The target was a penicillin-binding C-terminal domain-containing protein from Betaproteobacteria, possibly just one domain of it.

Target sequence: MKLITEEEAKAPNLQVPTTRAITRGPGISLQTPLEVSAKSFAFKLAFEPRGGAKIDASSIKFEYLKQPIVDLTARFKPGLNGNTLELAQASVPVGTHPIRVWVRDSEGREAQTTIQLTAK

Starting nanobody, numbered sequentially along the chain: QVQLVESGGGLVQAGDSLTLSCAASGRTYIIKFMGWFRQHPGKEREFVASISIGGNIIYYADSVKGRFTISRDDVKNMVYLQMNSLKPEDTAVYYCAATTIINRPIEAEDFKYWGQGTQVTVSS

Modelled complex:
Amino acid sequence: MKLITEEEAKAPNLQVPTTRAITRGPGISLQTPLEVSAKSFAFKLAFEPRGGAKIDASSIKFEYLKQPIVDLTARFKPGLNGNTLELAQASVPVGTHPIRVWVRDSEGREAQTTIQLTAK
Amino acid sequence: QVQLVESGGGLVQAGDSLTLSCAASGRTYIIKFMGWFRQHPGKEREFVASISIGGNIIYYADSVKGRFTISRDDVKNMVYLQMNSLKPEDTAVYYCAATTIINRPIEAEDFKYWGQGTQVTVSS
């Protein structure tokens, strides 16, 4: 599954503040490495709800933080099953790719984080 | 599987310093944060500090900020907790912990891998 095109990777990075806020929304667990083989890698992300809340699957969003931002959601969602998103064979261009992940729970609490995925 | 082994605990006097170490082995490439929690007698584990793989994101509990410093050695897969100006209320079993969680590395329930703990005792 090609997640990012060569043309998309050539765009300038979006400059965002480096401040990270601690949130009370779902946990975002990356269960595969941050450093990957560009040609083929496994990607596994689990969304971990708090308390009795449930994950709102329709809220899950992936953004490539380039200028302009590229919506990657449709490229990741085929791997979604329950609270786990798994792509067995993904590919990206060589380089470091800032991917923002959003999720909301059934109580309206939101979480986000940026994954710096490095492909060699 | 990830294994964590703490070392460096002991008995010290108030005002002293102590360094805790934690060695990670096994499937360490899945770890996104490592950190320290402590458990006072009769209480639940509480967060002390955590640090990201790569070392650029660090969290401290308010009770230790300014006195404790967390650091890591990427090559050795080691995490350290430098504890300065120790107080009797710092007496606890200190646990090294690791998580794959990337957005909230301060809650005990989000850490899946734990060491056996090392006792720190601070006498007055």

All structures and binding effects described here came from computation, not from experiment.

## Mutant 1: K32L

K32L, in the binder's CDR1, was predicted to destabilize the complex severely. The lysine had hydrogen-bonded to the backbone of target L30 and T32 while resting against target L30 and L34. With leucine, no reliable binding mode emerged. A purely hydrophobic side chain cannot donate hydrogen bonds, which probably explains the loss.

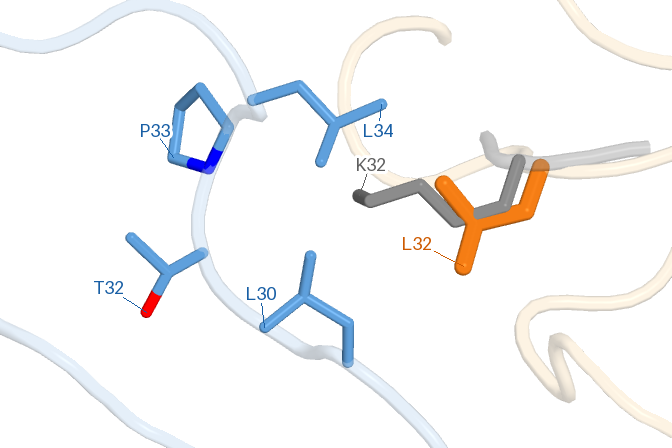
K32L near target L30, T32, P33 and L34, with the old side chain gray, the new one orange and target residues blue. Only one of the repeated predictions is pictured each time, with dashes for its possible hydrogen bonds; only those that persist from model to model count as bonds in the text.

## Mutant 2: I101W

I101W, in CDR3, came out ahead in the prediction and became the baseline. Isoleucine had lain against target G27, S29 and E48. Tryptophan kept those contacts, reached target R50 and hydrogen-bonded to E48, while binder I102 gained a backbone hydrogen bond to target T113. The indole's broad face and NH donor plausibly suited this partly polar surface.

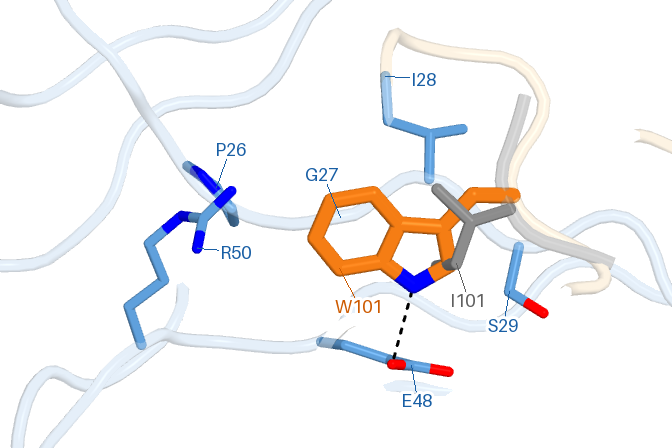
I101W with target P26 to S29, E48 and R50.

## Mutant 3: T100L+E109K

Predicted affinity fell sharply with T100L+E109K, both in CDR3. Leucine kept the backbone pairing with target L30 and met target Q31, but lost threonine's hydrogen bond to target S29. At binder position 109, a salt bridge with target R50 gave way to a positive charge near target R24 and R50. The binder shifted, and its K112 lost a salt bridge with target E48. Either substitution could have been responsible.

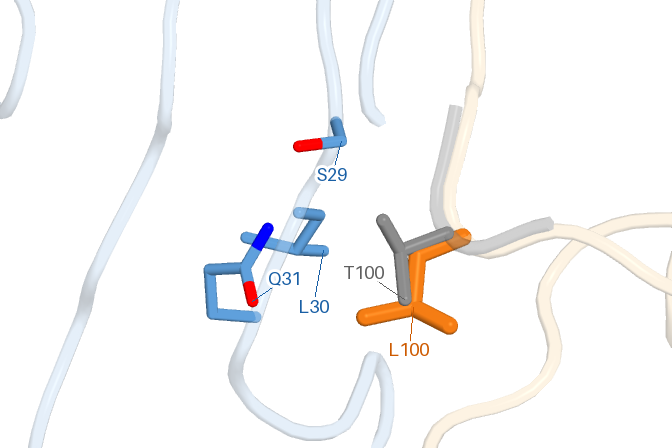
T100L beside target S29, L30 and Q31.

## Mutant 4: I30V+T100G

I30V+T100G was predicted to be very harmful. Binder I30, in CDR1, had only grazed target L30 and Q31, whereas T100 had hydrogen-bonded to target S29 and L30. The mutant could not be placed on the target with confidence. Glycine removes the hydroxyl and loosens the backbone, making it the likelier cause, though it was not tested alone.

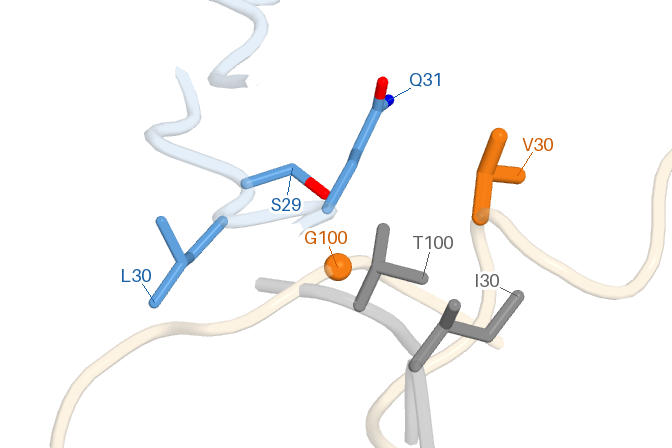
T100G and I30V with target S29, L30 and Q31.

## Mutant 5: W101F

W101F came out far behind in the prediction. Phenylalanine lay against target G27, I28, S29 and E48, but lost the contact with R50 and the hydrogen bond to E48. Binder I102 lost its bond to target T113, and binder E107 its salt bridge with target R24. Binder R104 gained contacts with target G25 and G27 but approached the like-charged R50. An aromatic ring was apparently not enough without the indole's reach and donor.

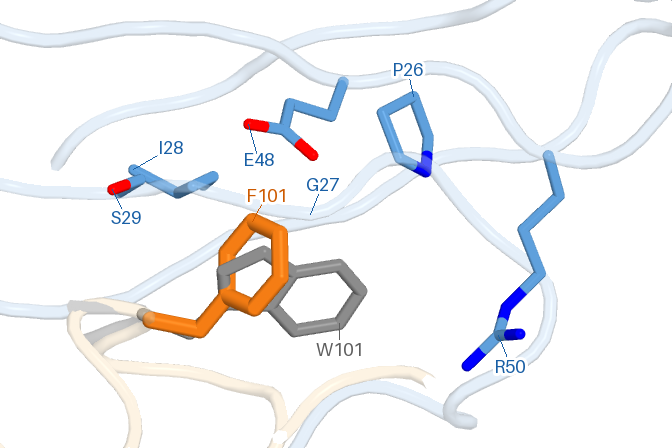
W101F with target P26 to S29, E48 and R50.

## Mutant 6: I102L

I102L, in CDR3, was predicted to be neutral, so the baseline stood. Leucine preserved the backbone pairing with target I28 and the packing against target L30, T113 and I115. It gave up packing on I28 and the hydrogen bond to T113, and binder N103 also slipped off T113. This largely hydrophobic patch seemed to accept either aliphatic shape.

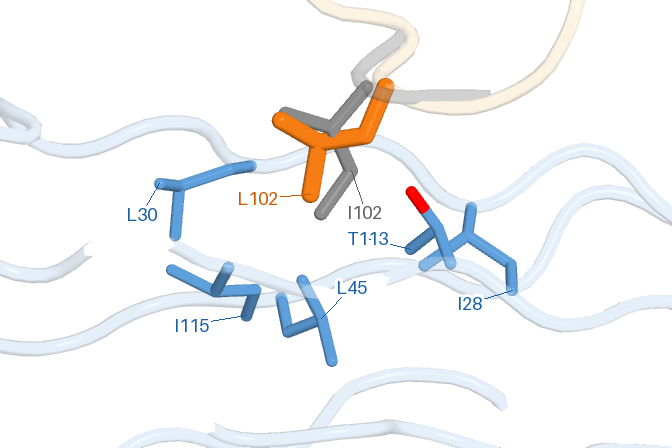
I102L among target I28, L30, L45, T113 and I115.

## Mutant 7: N103D

N103D, in CDR3, was predicted to be strongly deleterious. Asparagine had hydrogen-bonded to the backbone of target P26 and I28 and nestled against target G27, I28 and T113. Aspartate merely brushed this area, and binder R104 moved near the like-charged target R20. Although similar in shape, aspartate lacks the amide NH2 that backbone carbonyls can accept bonds from, and its charge is probably costly to bury.

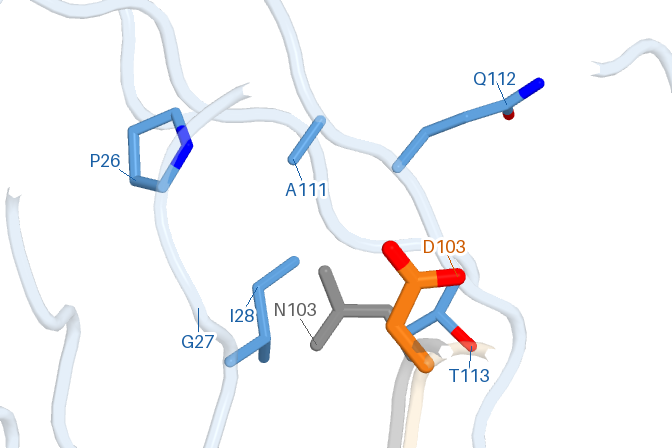
N103D with target P26 to I28 and A111 to T113.

## Mutant 8: I53V

Predicted affinity held steady with I53V, in CDR2, and the substitution was not kept. Both side chains made only glancing contact with target L34, so removing a methyl group here presumably mattered little.

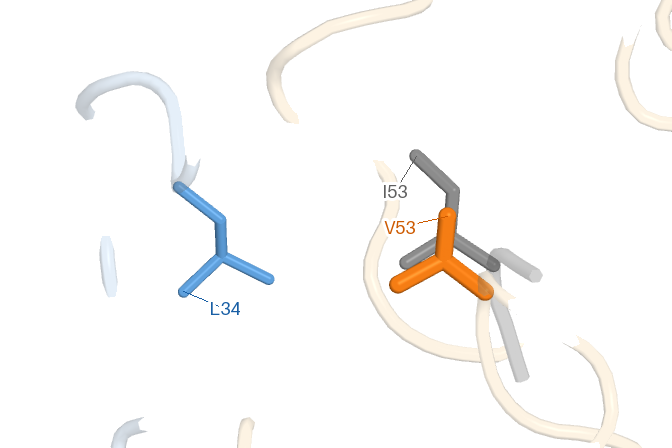
I53V near target L34.

## Mutant 9: I30Y

I30Y was predicted to destabilize the complex. Tyrosine settled against target Q31, which isoleucine had only skimmed. However, binder K32 lost its hydrogen bond to the backbone of target L30, and binder W101 lost its packing on target S29. The new contact seemed to come at the expense of more valuable ones.

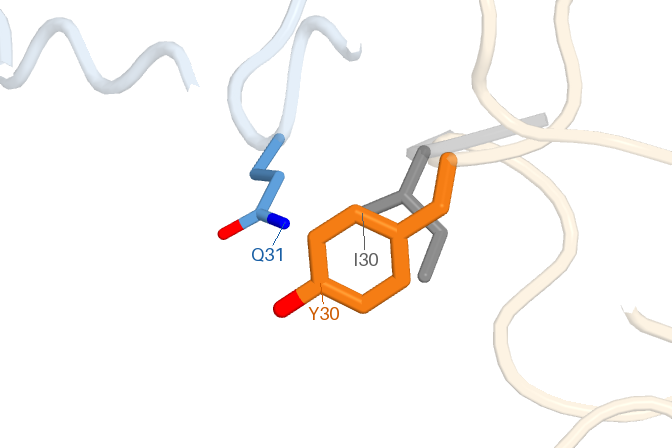
I30Y beside target Q31.

## Mutant 10: R27W+W101N

R27W+W101N came out behind in the prediction. Binder R27, in CDR1, had lightly touched target Q31, and its replacement found no lasting contact. Asparagine at 101 only skirted the surface that tryptophan had covered, with no hydrogen bond to target E48. The salt bridge from binder E107 to target R24 also disappeared. Losing the indole was the likelier cause, though the contacts did not explain why this pair suffered less than W101F.

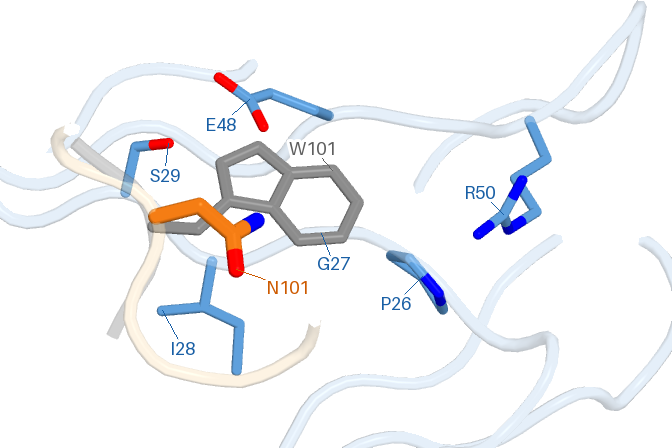
W101N with target P26 to S29, E48 and R50.

## Mutant 11: N103S

Predicted affinity fell with N103S. Serine still touched target I28 and hydrogen-bonded to its backbone, but no longer reached target P26, G27 or T113. The penalty was smaller than with aspartate, suggesting that a neutral donor preserved part of asparagine's role, while the full amide fitted best.

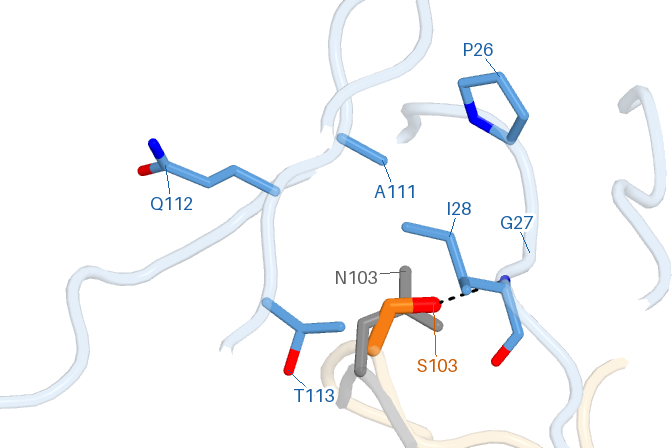
N103S with target P26 to I28 and A111 to T113.

## Mutant 12: I102V+I106T

I102V+I106T, both in CDR3, was predicted to be beneficial and became the baseline, with I101W retained. Valine reproduced isoleucine's packing on target I28, L30, T113 and I115, along with its backbone hydrogen bonds to I28 and T113. Binder I106 had grazed target R24, whereas threonine had no persistent contact. These contacts did not explain the gain, and neither substitution could be credited alone.

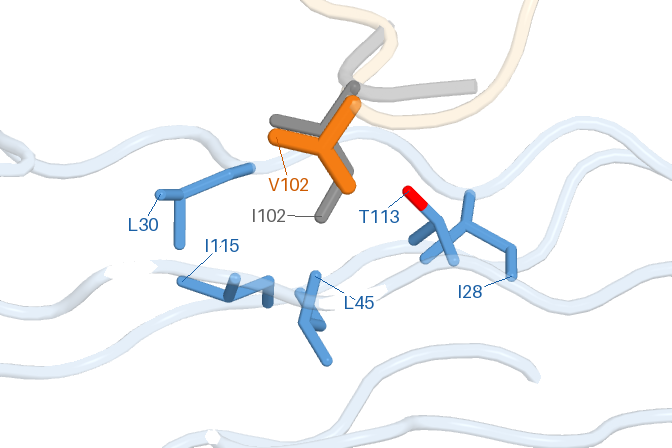
I102V among target I28, L30, L45, T113 and I115.

## Mutant 13: E107D+D110Q

E107D+D110Q, in CDR3, was predicted to destabilize the complex greatly. The shorter acid at 107 formed its salt bridge with target R50 instead of R24. Glutamine at 110 lost aspartate's salt bridge with R50, and binder W101 came away from target S29. The new pairing may have been a poor replacement for that of D110, but the two effects were not separated.

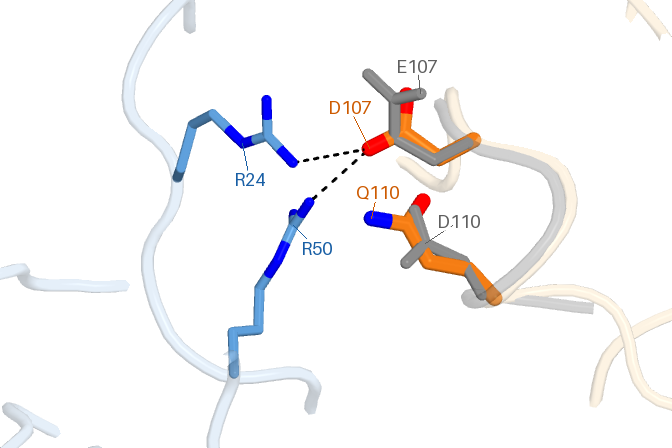
E107D and D110Q with target R24 and R50.

## Mutant 14: I30R+D110M

Predicted affinity dropped steeply with I30R+D110M, and no dependable arrangement of the complex was found. Arginine put a long, charged side chain where isoleucine had just reached target L30 and Q31. Methionine removed the charge that had paired with target R50. Both mutants lacking D110 thus fared badly, although each carried a second substitution.

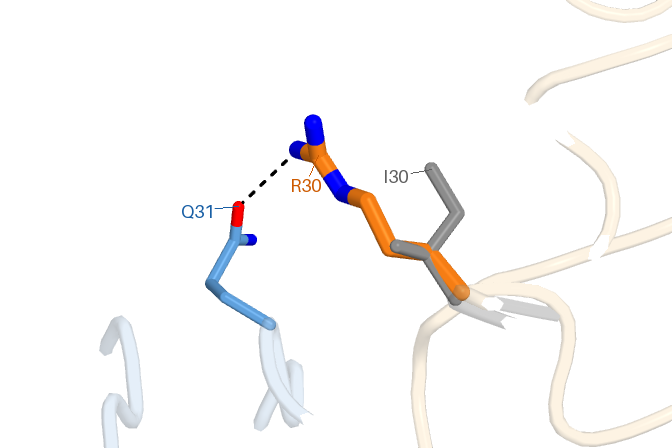
I30R beside target Q31.

## Mutant 15: Y29G+T100Q

Y29G+T100Q came out a long way behind in the prediction. Binder Y29, in CDR1, had rested on target P33, a favorable pairing of rings that glycine could not reproduce. Glutamine at 100 behaved like the earlier leucine, keeping the backbone bond to target L30 and meeting Q31 but losing the hydrogen bond to S29. Either loss, or both, could have mattered.

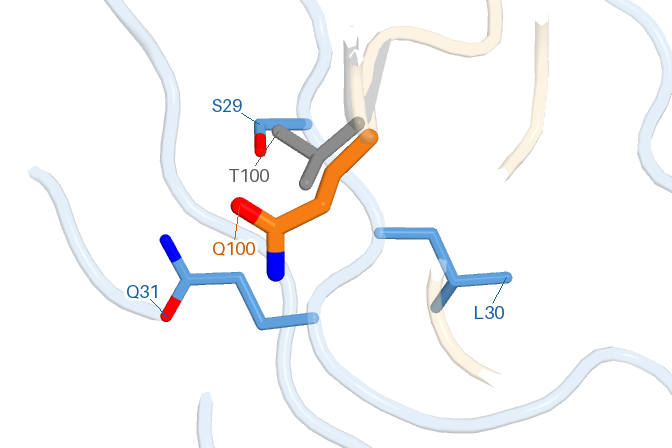
T100Q beside target S29, L30 and Q31.

## Mutant 16: R104Y

R104Y, in CDR3, was predicted to be harmful. Arginine had no consistent target contact in the baseline. Tyrosine brushed target I22 and T113, and binder W101 regained packing on target R50. These changes did not account for the decline.

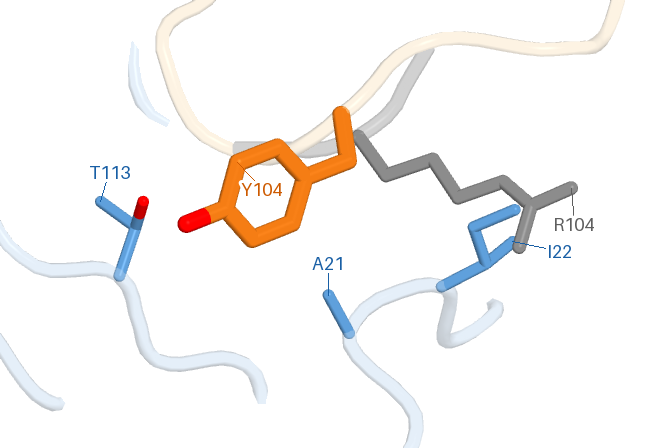
R104Y near target A21, I22 and T113.

## Mutant 17: E107L

E107L was predicted to be harmless but brought no gain, so it was not kept. Leucine gave up the salt bridge with target R24 and only grazed target R50. That bridge therefore appeared dispensable, making its loss a weak explanation for the earlier declines.

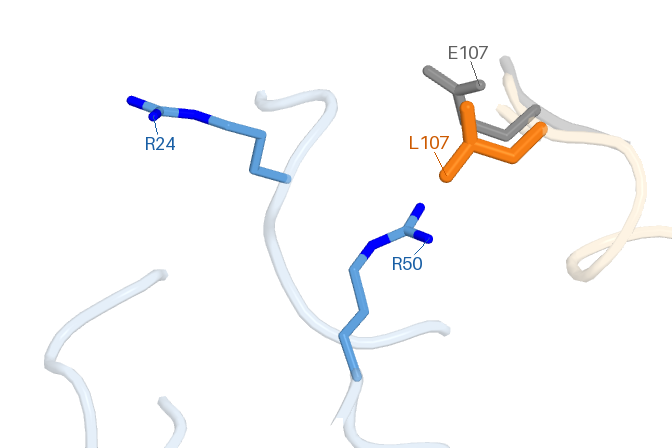
E107L with target R24 and R50.

## What the predictions favor

The best design was mutant 12, carrying I101W+I102V+I106T. It came out far ahead of the starting nanobody in the prediction, with a confidently modelled interface.

Final sequence: QVQLVESGGGLVQAGDSLTLSCAASGRTYIIKFMGWFRQHPGKEREFVASISIGGNIIYYADSVKGRFTISRDDVKNMVYLQMNSLKPEDTAVYYCAATTWVNRPTEAEDFKYWGQGTQVTVSS

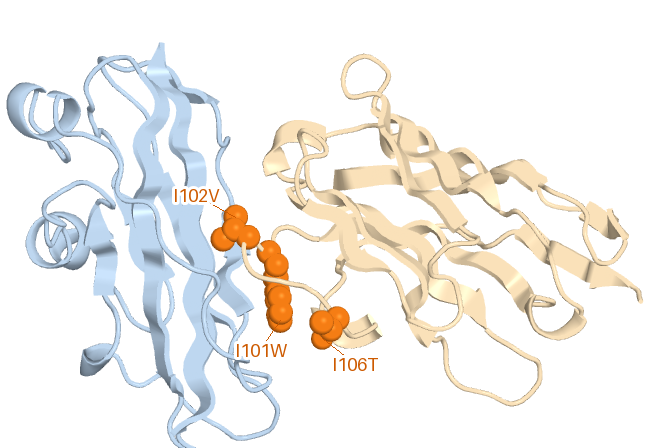
The whole final complex, with the target pale blue, the binder pale orange and side chains that differ from the start as orange spheres.

The predictions favored a CDR3 whose residues 100 to 103 paired with the target strand from G27 to L30. Tryptophan was preferred at binder 101, covering target G27 and S29 and donating a hydrogen bond to E48. Position 102 suited an aliphatic side chain against target I28, L30, T113 and I115, with valine in the best design. Position 103 called for asparagine to bond with the target backbone. Threonine at 100, bonded to target S29, looked worth keeping, though it was only ever replaced alongside another residue.

Around this core, the models favored binder K32 against the backbone of target L30 and T32. Less directly, they supported binder Y29 on target P33 and acids at binder 109 and 110 facing target R50. Binder K112 paired with target E48 but was never varied. Binder 53 and 107 tolerated valine and leucine, respectively.

The changes to avoid, by these predictions, were leucine at binder 32, phenylalanine at 101, aspartate or serine at 103, tyrosine at 30 or 104, and probably any loss of negative charge facing target R50.